# Fitting a helical minibinder to an acidic surface

A surface crowded with aspartate and glutamate poses a chemical problem. Its carboxylates are comfortable in water, and any binder that covers them must make up for the water it displaces. Here that surface belongs to a barstar (barnase inhibitor) domain-containing protein from Blautia, and its partner is a 93-residue minibinder.

Target sequence: MQEVYVNGEEFDKAEDVWEYLKEELGLEAGDVGGLYDALTELSDDTKITIDMSQVADDDLLDAMEHMVEVMEEAAGESDYLEVVCIE

Starting binder: QSRRERRRREAREIVDDILERQGPNLSRGDLVYIIVEIIRYLDDEDMERMLERIREILKSQGERAIDDFDRMVDRLRARRDERRRRRRRRRRR

Backbone model:
């Protein structure tokens, strides 16, 4: 089982969060538009926790919320994926 | 311009760009991404127009694609409404 924790407090920009996810999960997506497809193609049990509770920057918070909505759609399609959001 | 207005403009540009460049070759991932953009950031008039535009593209792919699209839109709008309710409760404190 893969477990990834994303602490939004550690990031300045949404691009950095996306790059972190790609690195931690071994995703081959180019831009964030590929997030859904990459997640639904995972074949190992995966849990992703997105912690936005300490994010102060409104632009970053908004972008992370967008990513979470996409990830939640992917989790609805995949039996391998669980997404937990901490707000 | 407000931050909300900037985001709305950016979302409109992203959706237009993806729909123009990919058209009938729209991947499921791109579809999900732009539907989320539409629902999160566009005002009601632009949202309805863009959702209808996507629906027209999907008609060529069959009834299943339309049904899947409609269900996804319903889920995303419900999540948006729930998030907006939570934000209003927090601000009233």
């Amino acid at each position: 089982m893969q477990e990834v924790y994303v602490n939004g407090e550690e990031f300045d920009k949404a691009e950095d969060v996306w790059e972190y996810l790609k690195e931690e999960l071994g995703l081959e997506a180019g831009d964030v538009g590929g997030l859904y497809d990459a997640l639904t193609e995972l074949s190992d049990d995966t849990k992703i926790t997105i912690d936005m509770s300490q994010v102060a920057d409104d632009d970053l918070l908004d972008a992370m919320e967008h990513m979470v909505e996409v990830m939640e759609e992917a989790a609805g399609e995949s039996d391998y994926l669980e997404v937990v959001c901490i707000e | 311009q407000s931050r909300r207005e900037r985001r709305r403009r950016e979302a409109r540009e992203i959706v237009d760009d993806i729909l123009e460049r990919q058209g009938p070759n729209l991947s499921r991932g791109d579809l999900v991404y732009i539907i989320v953009e539409i629902i999160r950031y566009l005002d009601d008039e632009d949202m309805e127009r863009m959702l209808e535009r996507i629906r027209e593209i999907l008609k060529s792919q069959g009834e299943r694609a339309i049904d899947d699209f409609d269900r996804m839109v319903d889920r995303l709008r419900a999540r948006r409404d729930e998030r907006r309710r939570r934000r209003r409760r927090r601000r009233r404190r």

Nothing here is measured: all structures and outcomes are computed predictions.

At the start, the binder's helix 2 lies across target Tyr36, His66 and Val70, while arginines on helices 1 and 4 reach the surrounding acids. Each trial edits the best design so far, called the parent, and is compared with it.

## Trial 1

Q: What do S27A, E37M and R86V do?

A: Predicted binding is about the same, and the parent stays. Binder Met37 rests against target His66 as the glutamate did, and position 27 still only grazes target Asp37. Val86 gives up a salt bridge to target Glu87, at no evident net cost.

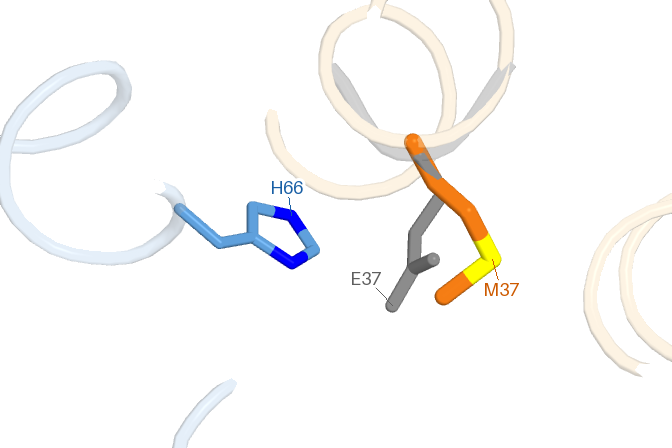
E37M beside target His66, with the old side chain gray, the new one orange and the target's residues blue. The close-ups each come from a single predicted structure, whose polar contacts are dashed; only those that persist from model to model count as bonds in the text.

## Trial 2

Q: How do R7E, E37Q and R75H fare?

A: The variant is a poorer predicted binder. Binder Arg7 paired with target Asp59 and Asp62, whereas Glu7 brings negative charge near Asp59. His75 loses the bridge to target Glu73, while Gln37 still meets target His66. Worse charge matching is the likely cause.

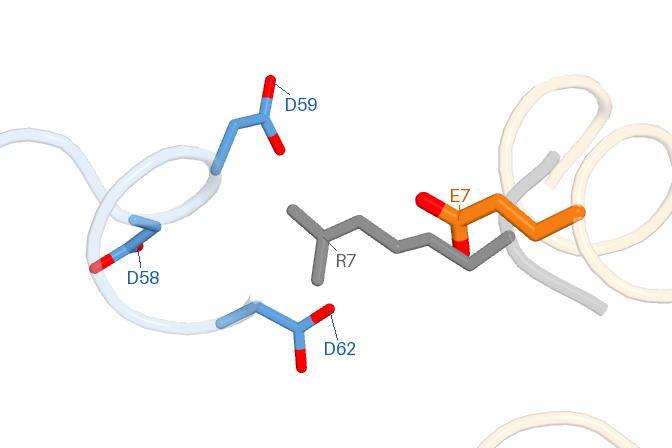
R7E with target Asp58, Asp59 and Asp62.

## Trial 3

Q: What happens with R87L alone?

A: This is a better predicted binder and becomes the parent. Binder position 87, on helix 4, trades a salt bridge with target Glu65 for packing against target Glu87, and binder Arg40 gains contact with target Glu69. Even acidic side chains have carbon stems, which leucine may usefully cover.

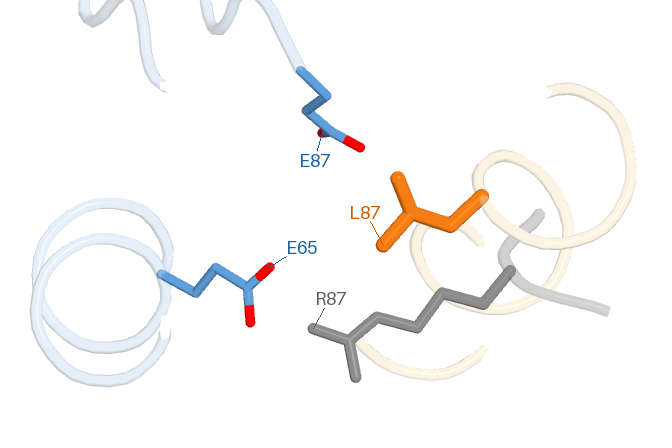
R87L with target Glu65 and Glu87, the old binder overlaid on the new pose.

## Trial 4

Q: What follows from G29H, V36F and L76F?

A: The result is a far poorer predicted binder. Binder Gly29 made a backbone hydrogen bond to target Asp37; His29 bonds to target Asp31 instead. Both new phenylalanines lean on target Tyr36 and Glu73, while binder Val32 loses target Val70 and Glu73. The added bulk probably disrupts a close fit.

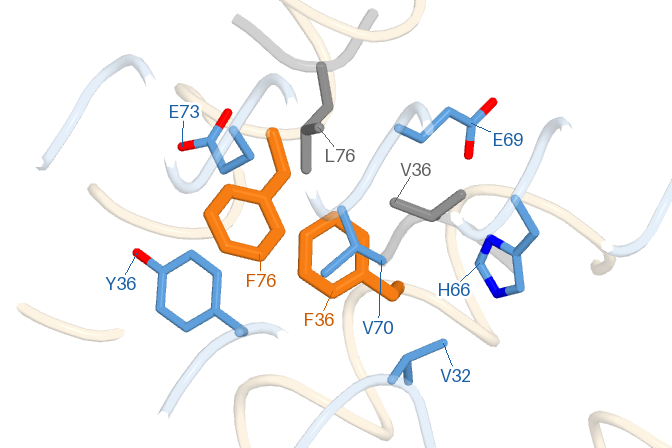
V36F and L76F among target Tyr36, His66, Val70 and Glu73.

## Trial 5

Q: How do R28V, R83H and L87K compare with the parent?

A: They give a poorer predicted binder. Binder His83 still reaches target Glu69 and Glu72, but without arginine's salt bridges to them and to Glu87. Val28 loses a hydrogen bond to target Tyr36. Lys87 restores the bridge to target Glu65, which apparently does not compensate.

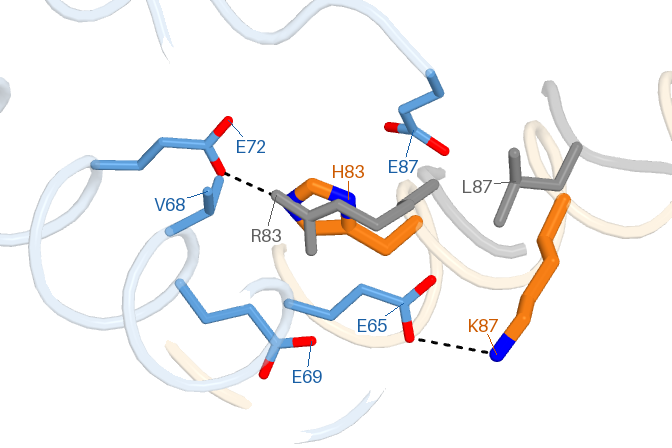
R83H and L87K with target Glu65, Glu69, Glu72 and Glu87.

## Trial 6

Q: What does R3H change?

A: Predicted binding hardly moves, so the parent is kept. Binder Arg3 bridged to target Asp59, and His3 finds no lasting partner. This pairing at the start of helix 1 seems dispensable, perhaps because other arginines remain nearby.

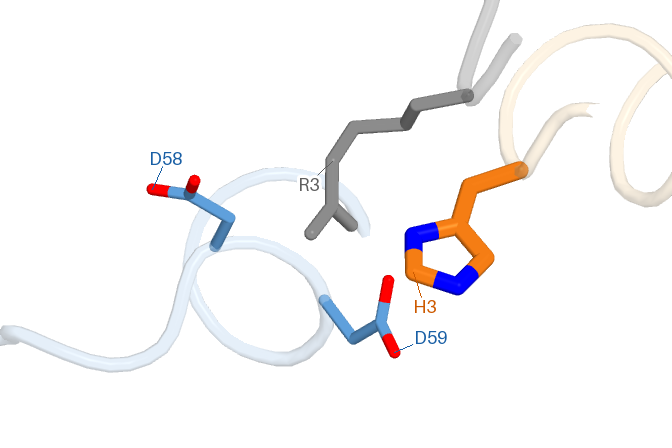
R3H with target Asp58 and Asp59.

## Trial 7

Q: What is the effect of L87W?

A: It makes a poorer predicted binder. Binder Trp87 lies against target Glu65 rather than Glu87, and bridges from binder Arg6 and Arg75 disappear, although Arg79 gains one. Hydrophobicity alone seems insufficient at position 87, where the broad ring may shift the pose.

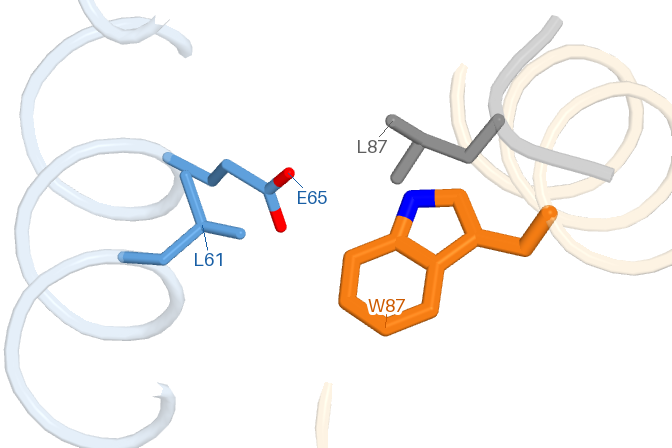
L87W with target Leu61 and Glu65, the old binder overlaid on the new pose.

## Trial 8

Q: What about R3E, R6L and R7Q, all on helix 1?

A: This design is a poorer predicted binder. The helix loses its salt bridges to target Asp59 and Asp62, and binder Glu3 puts a like charge near Asp59. Helix 1 probably needs some positive charge, even if Arg3 alone can go.

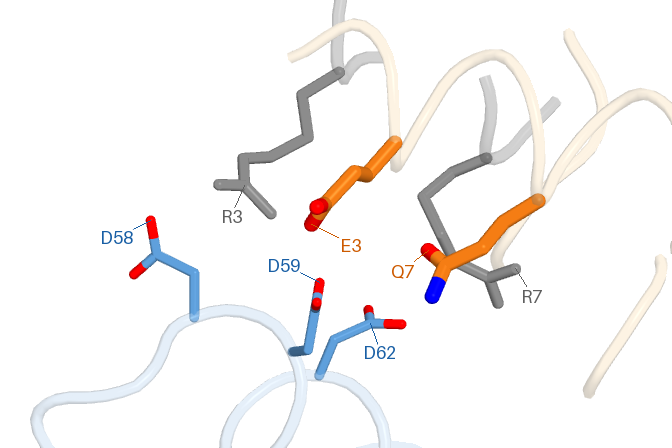
R7Q and R3E with target Asp58, Asp59 and Asp62.

## Trial 9

Q: Where do Q1M, R80V and L87M lead?

A: To a better predicted binder, and all three edits carry forward. Binder Met87 keeps contact with target Glu87 and also reaches target Leu61 and Glu65. Val80 settles against target Glu69, which the arginine only brushed, while position 1 stays off the interface. Closer packing along helix 4 is a plausible reason, though no edit is isolated.

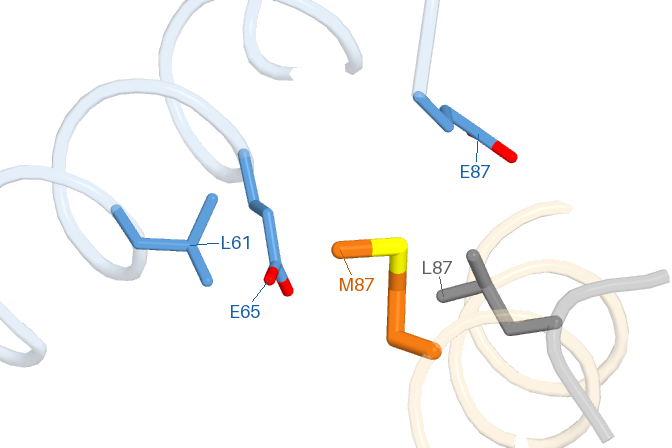
L87M with target Leu61, Glu65 and Glu87.

## Trial 10

Q: What do R40L, R79K and R83V do together?

A: They produce a far poorer predicted binder. Binder Val83 cannot replace arginine's bridges to target Glu69, Glu72 and Glu87, and Lys79 holds only Glu72. Leu40 touches target His66 but forfeits bridges to target Asp62 and Glu65. With charge pairing lost on two helices, the blame cannot be assigned to one edit.

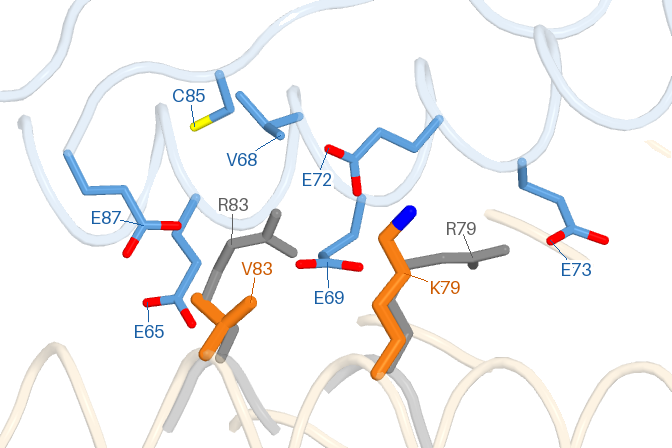
R83V and R79K with target Glu69, Glu72, Glu73 and Glu87.

## Trial 11

Q: How does the design respond to G29F, V36Q and M87W?

A: It becomes a much poorer predicted binder. Binder Phe29 exchanges the backbone hydrogen bond to target Asp37 for contact with target Val32, Gly33, Leu35 and Val70. Gln36 keeps valine's neighbours but is polar, and Trp87 has no stable target contact. Making room for the ring at position 29 may displace helix 2.

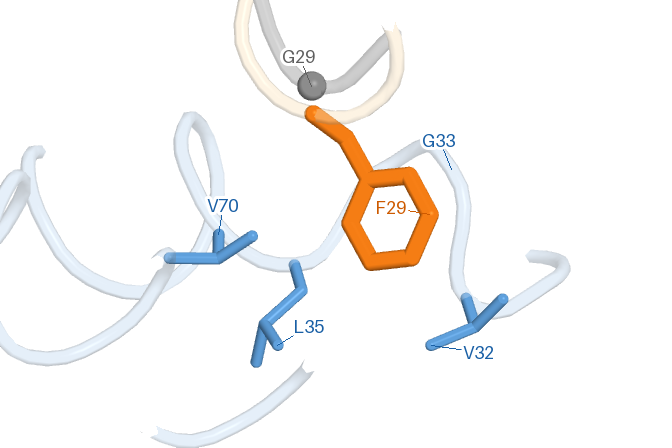
G29F with target Val32, Gly33, Leu35 and Val70, the old binder overlaid on the new pose.

## Trial 12

Q: What comes of R28K alone?

A: It is a comparable predicted binder, and the parent stands. Binder Lys28 still lies against target Tyr36, without arginine's hydrogen bond to it or the bridge to target Glu77. Those polar contacts appear to add little.

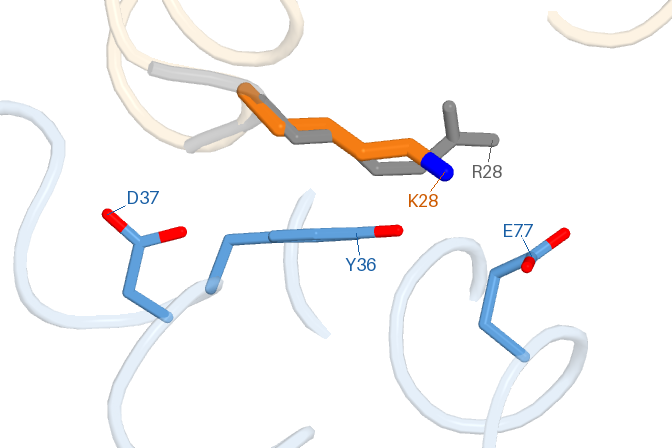
R28K with target Tyr36, Asp37 and Glu77.

## Trial 13

Q: How do L76K, R83K and R90W turn out?

A: The variant is a far poorer predicted binder. Binder Lys76 gains bridges to target Glu69 and Glu73, but Lys83 and Trp90 both lose their hold on the target. Arg90 had donated hydrogen bonds to the backbone of target Met52, Ser53 and Val55. Arginine's reach and forked tip may matter beyond its charge.

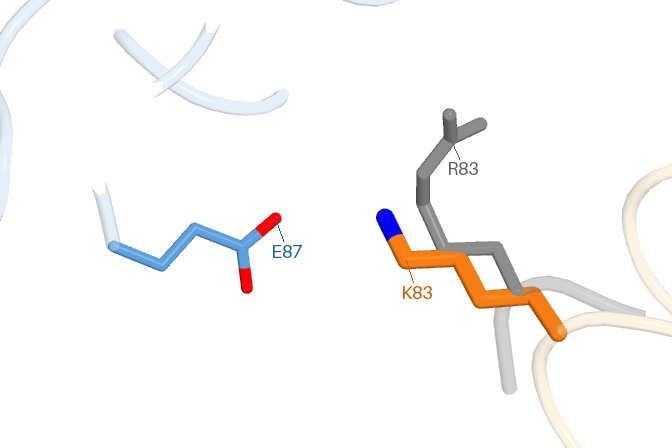
R83K with target Glu87, the old binder overlaid on the new pose.

## Trial 14

Q: What results from R28M, R40N and M87T?

A: A much poorer predicted binder. Binder Asn40 retains target His66 but loses Asp62 and Glu65, and Thr87 no longer reaches target Leu61 or Glu65. Met28 keeps only the packing against target Tyr36. The short polar side chains probably leave the interface underfilled.

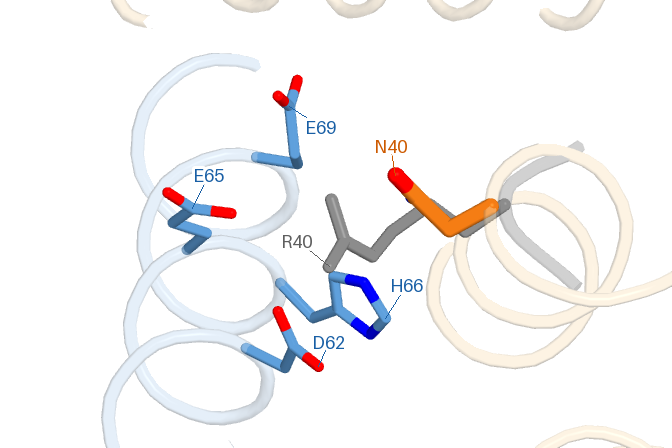
R40N with target Asp62, Glu65, His66 and Glu69.

## Trial 15

Q: What does R7M do by itself?

A: Predicted binding is essentially unchanged, and the edit is not kept. Binder Met7 touches target Asp62 without a salt bridge. Binder Arg3 and Arg91 now pair with that aspartate, which may cover the loss.

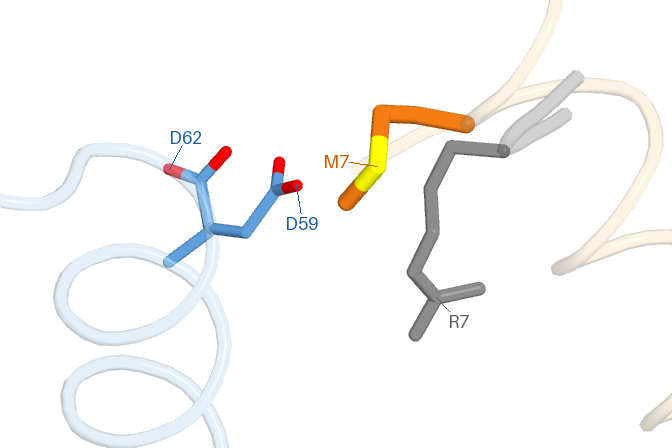
R7M with target Asp59 and Asp62.

## Trial 16

Q: How do R28K, R40L and Y41F fare together?

A: The combination is a better predicted binder and the new parent. Binder Leu40 lies against target Glu65 and His66 without arginine's salt bridges, and Phe41 stays on target Asp62 without tyrosine's hydrogen bond. Lys28 remains on target Tyr36, while binder Arg3 picks up Asp62.

Since R28K alone is neutral, the gain probably involves position 40, 41 or both, where nonpolar groups may be cheaper to bury. R40L also appears in trial 10, which suggests that the helix 4 edits drive that decline.

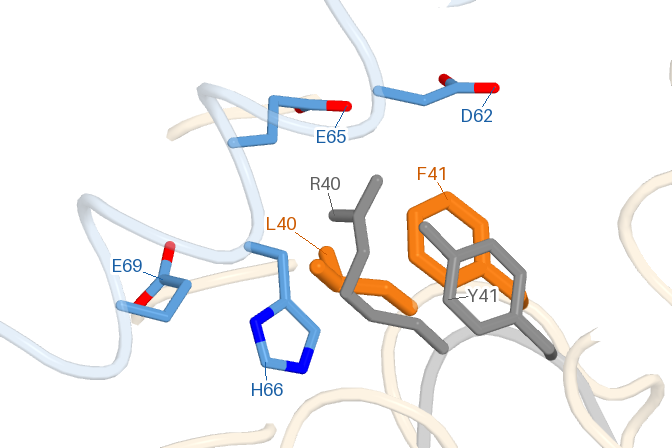
R40L and Y41F with target Asp62, Glu65, His66 and Glu69.

## Trial 17

Q: What happens with R79F, R83S and R86Y?

A: This is a far poorer predicted binder. Between them, the binder's arginines bridged to target Glu69, Glu72, Glu73 and Glu87. Now Phe79 rests on Glu72, Ser83 hydrogen-bonds to Glu87 and Tyr86 scarcely reaches it. Neutral contacts seem a weak substitute along this row of glutamates.

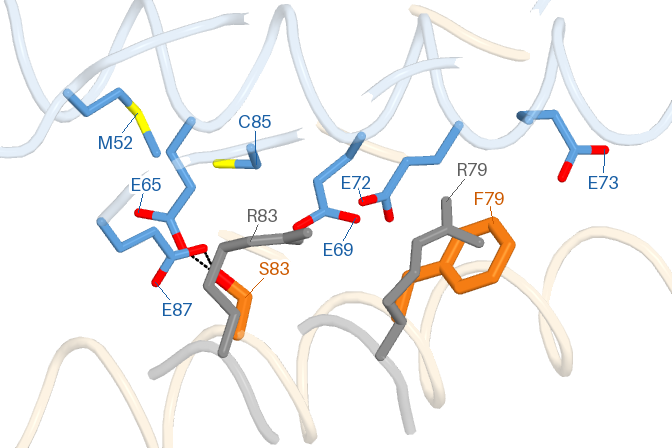
R83S and R79F with target Glu69, Glu72, Glu73 and Glu87.

## Trial 18

Q: What is the effect of R7K, R75Y and R86F?

A: They make a poorer predicted binder. Binder Tyr75 and Phe86 lose bridges to target Glu73 and Glu87 respectively, while position 7 remains marginal. Binder Arg90 also loses its backbone bonds to target Met52 and Val55, so part of the cost may be indirect.

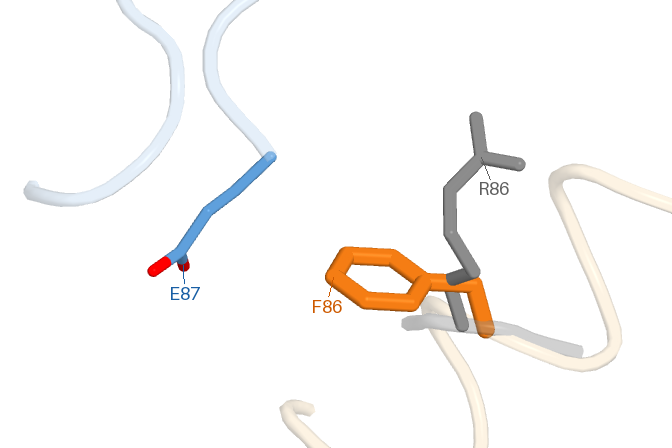
R86F with target Glu87.

## Trial 19

Q: What does L40T change?

A: The design is a poorer predicted binder. Binder Leu40 covered target Glu65 and His66, whereas Thr40 makes no consistent contact. This single edit suggests that position 40 needs enough length to reach the target helix.

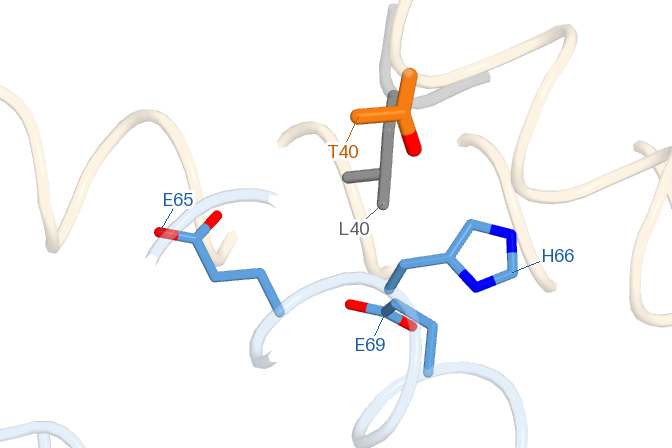
L40T with target Glu65, His66 and Glu69.

## What this target wants from a binder

The best design comes from trial 16 and carries Q1M, R28K, R40L, Y41F, R80V and R87M. It is a far better predicted binder than the start, with a confidently modelled interface.

Final binder: MSRRERRRREAREIVDDILERQGPNLSKGDLVYIIVEIILFLDDEDMERMLERIREILKSQGERAIDDFDRMVDRLRARVDERRRRMRRRRRR

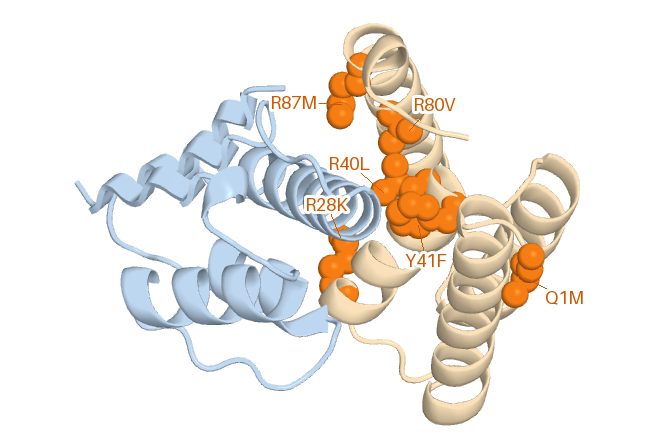
The final complex, with the target pale blue, the binder pale orange and side chains that differ from the start as orange spheres.

The predictions favor arginine along the binder's helix 4, especially Arg79 and Arg83 facing the target's glutamates and Arg90 at the backbone around target Met52. Every trial replacing one of these fares worse, though always alongside other edits. Helix 1 can spare Arg3 or Arg7 singly, but appears to need some positive charge and no acids near target Asp59.

They also favor moderately sized nonpolar side chains among those charges: binder Leu40 against target Glu65 and His66, and leucine or methionine at binder position 87. Phe41 and Val80 fit this pattern, but neither is tested alone.

The changes to avoid are tryptophan at binder position 87, short polar residues at 40 and, judging from combined edits, bulky rings in place of Gly29 and Val36. In the models, this acidic surface is best met by a closely fitting, largely nonpolar helix 2 face, with arginines reaching the carboxylates around it.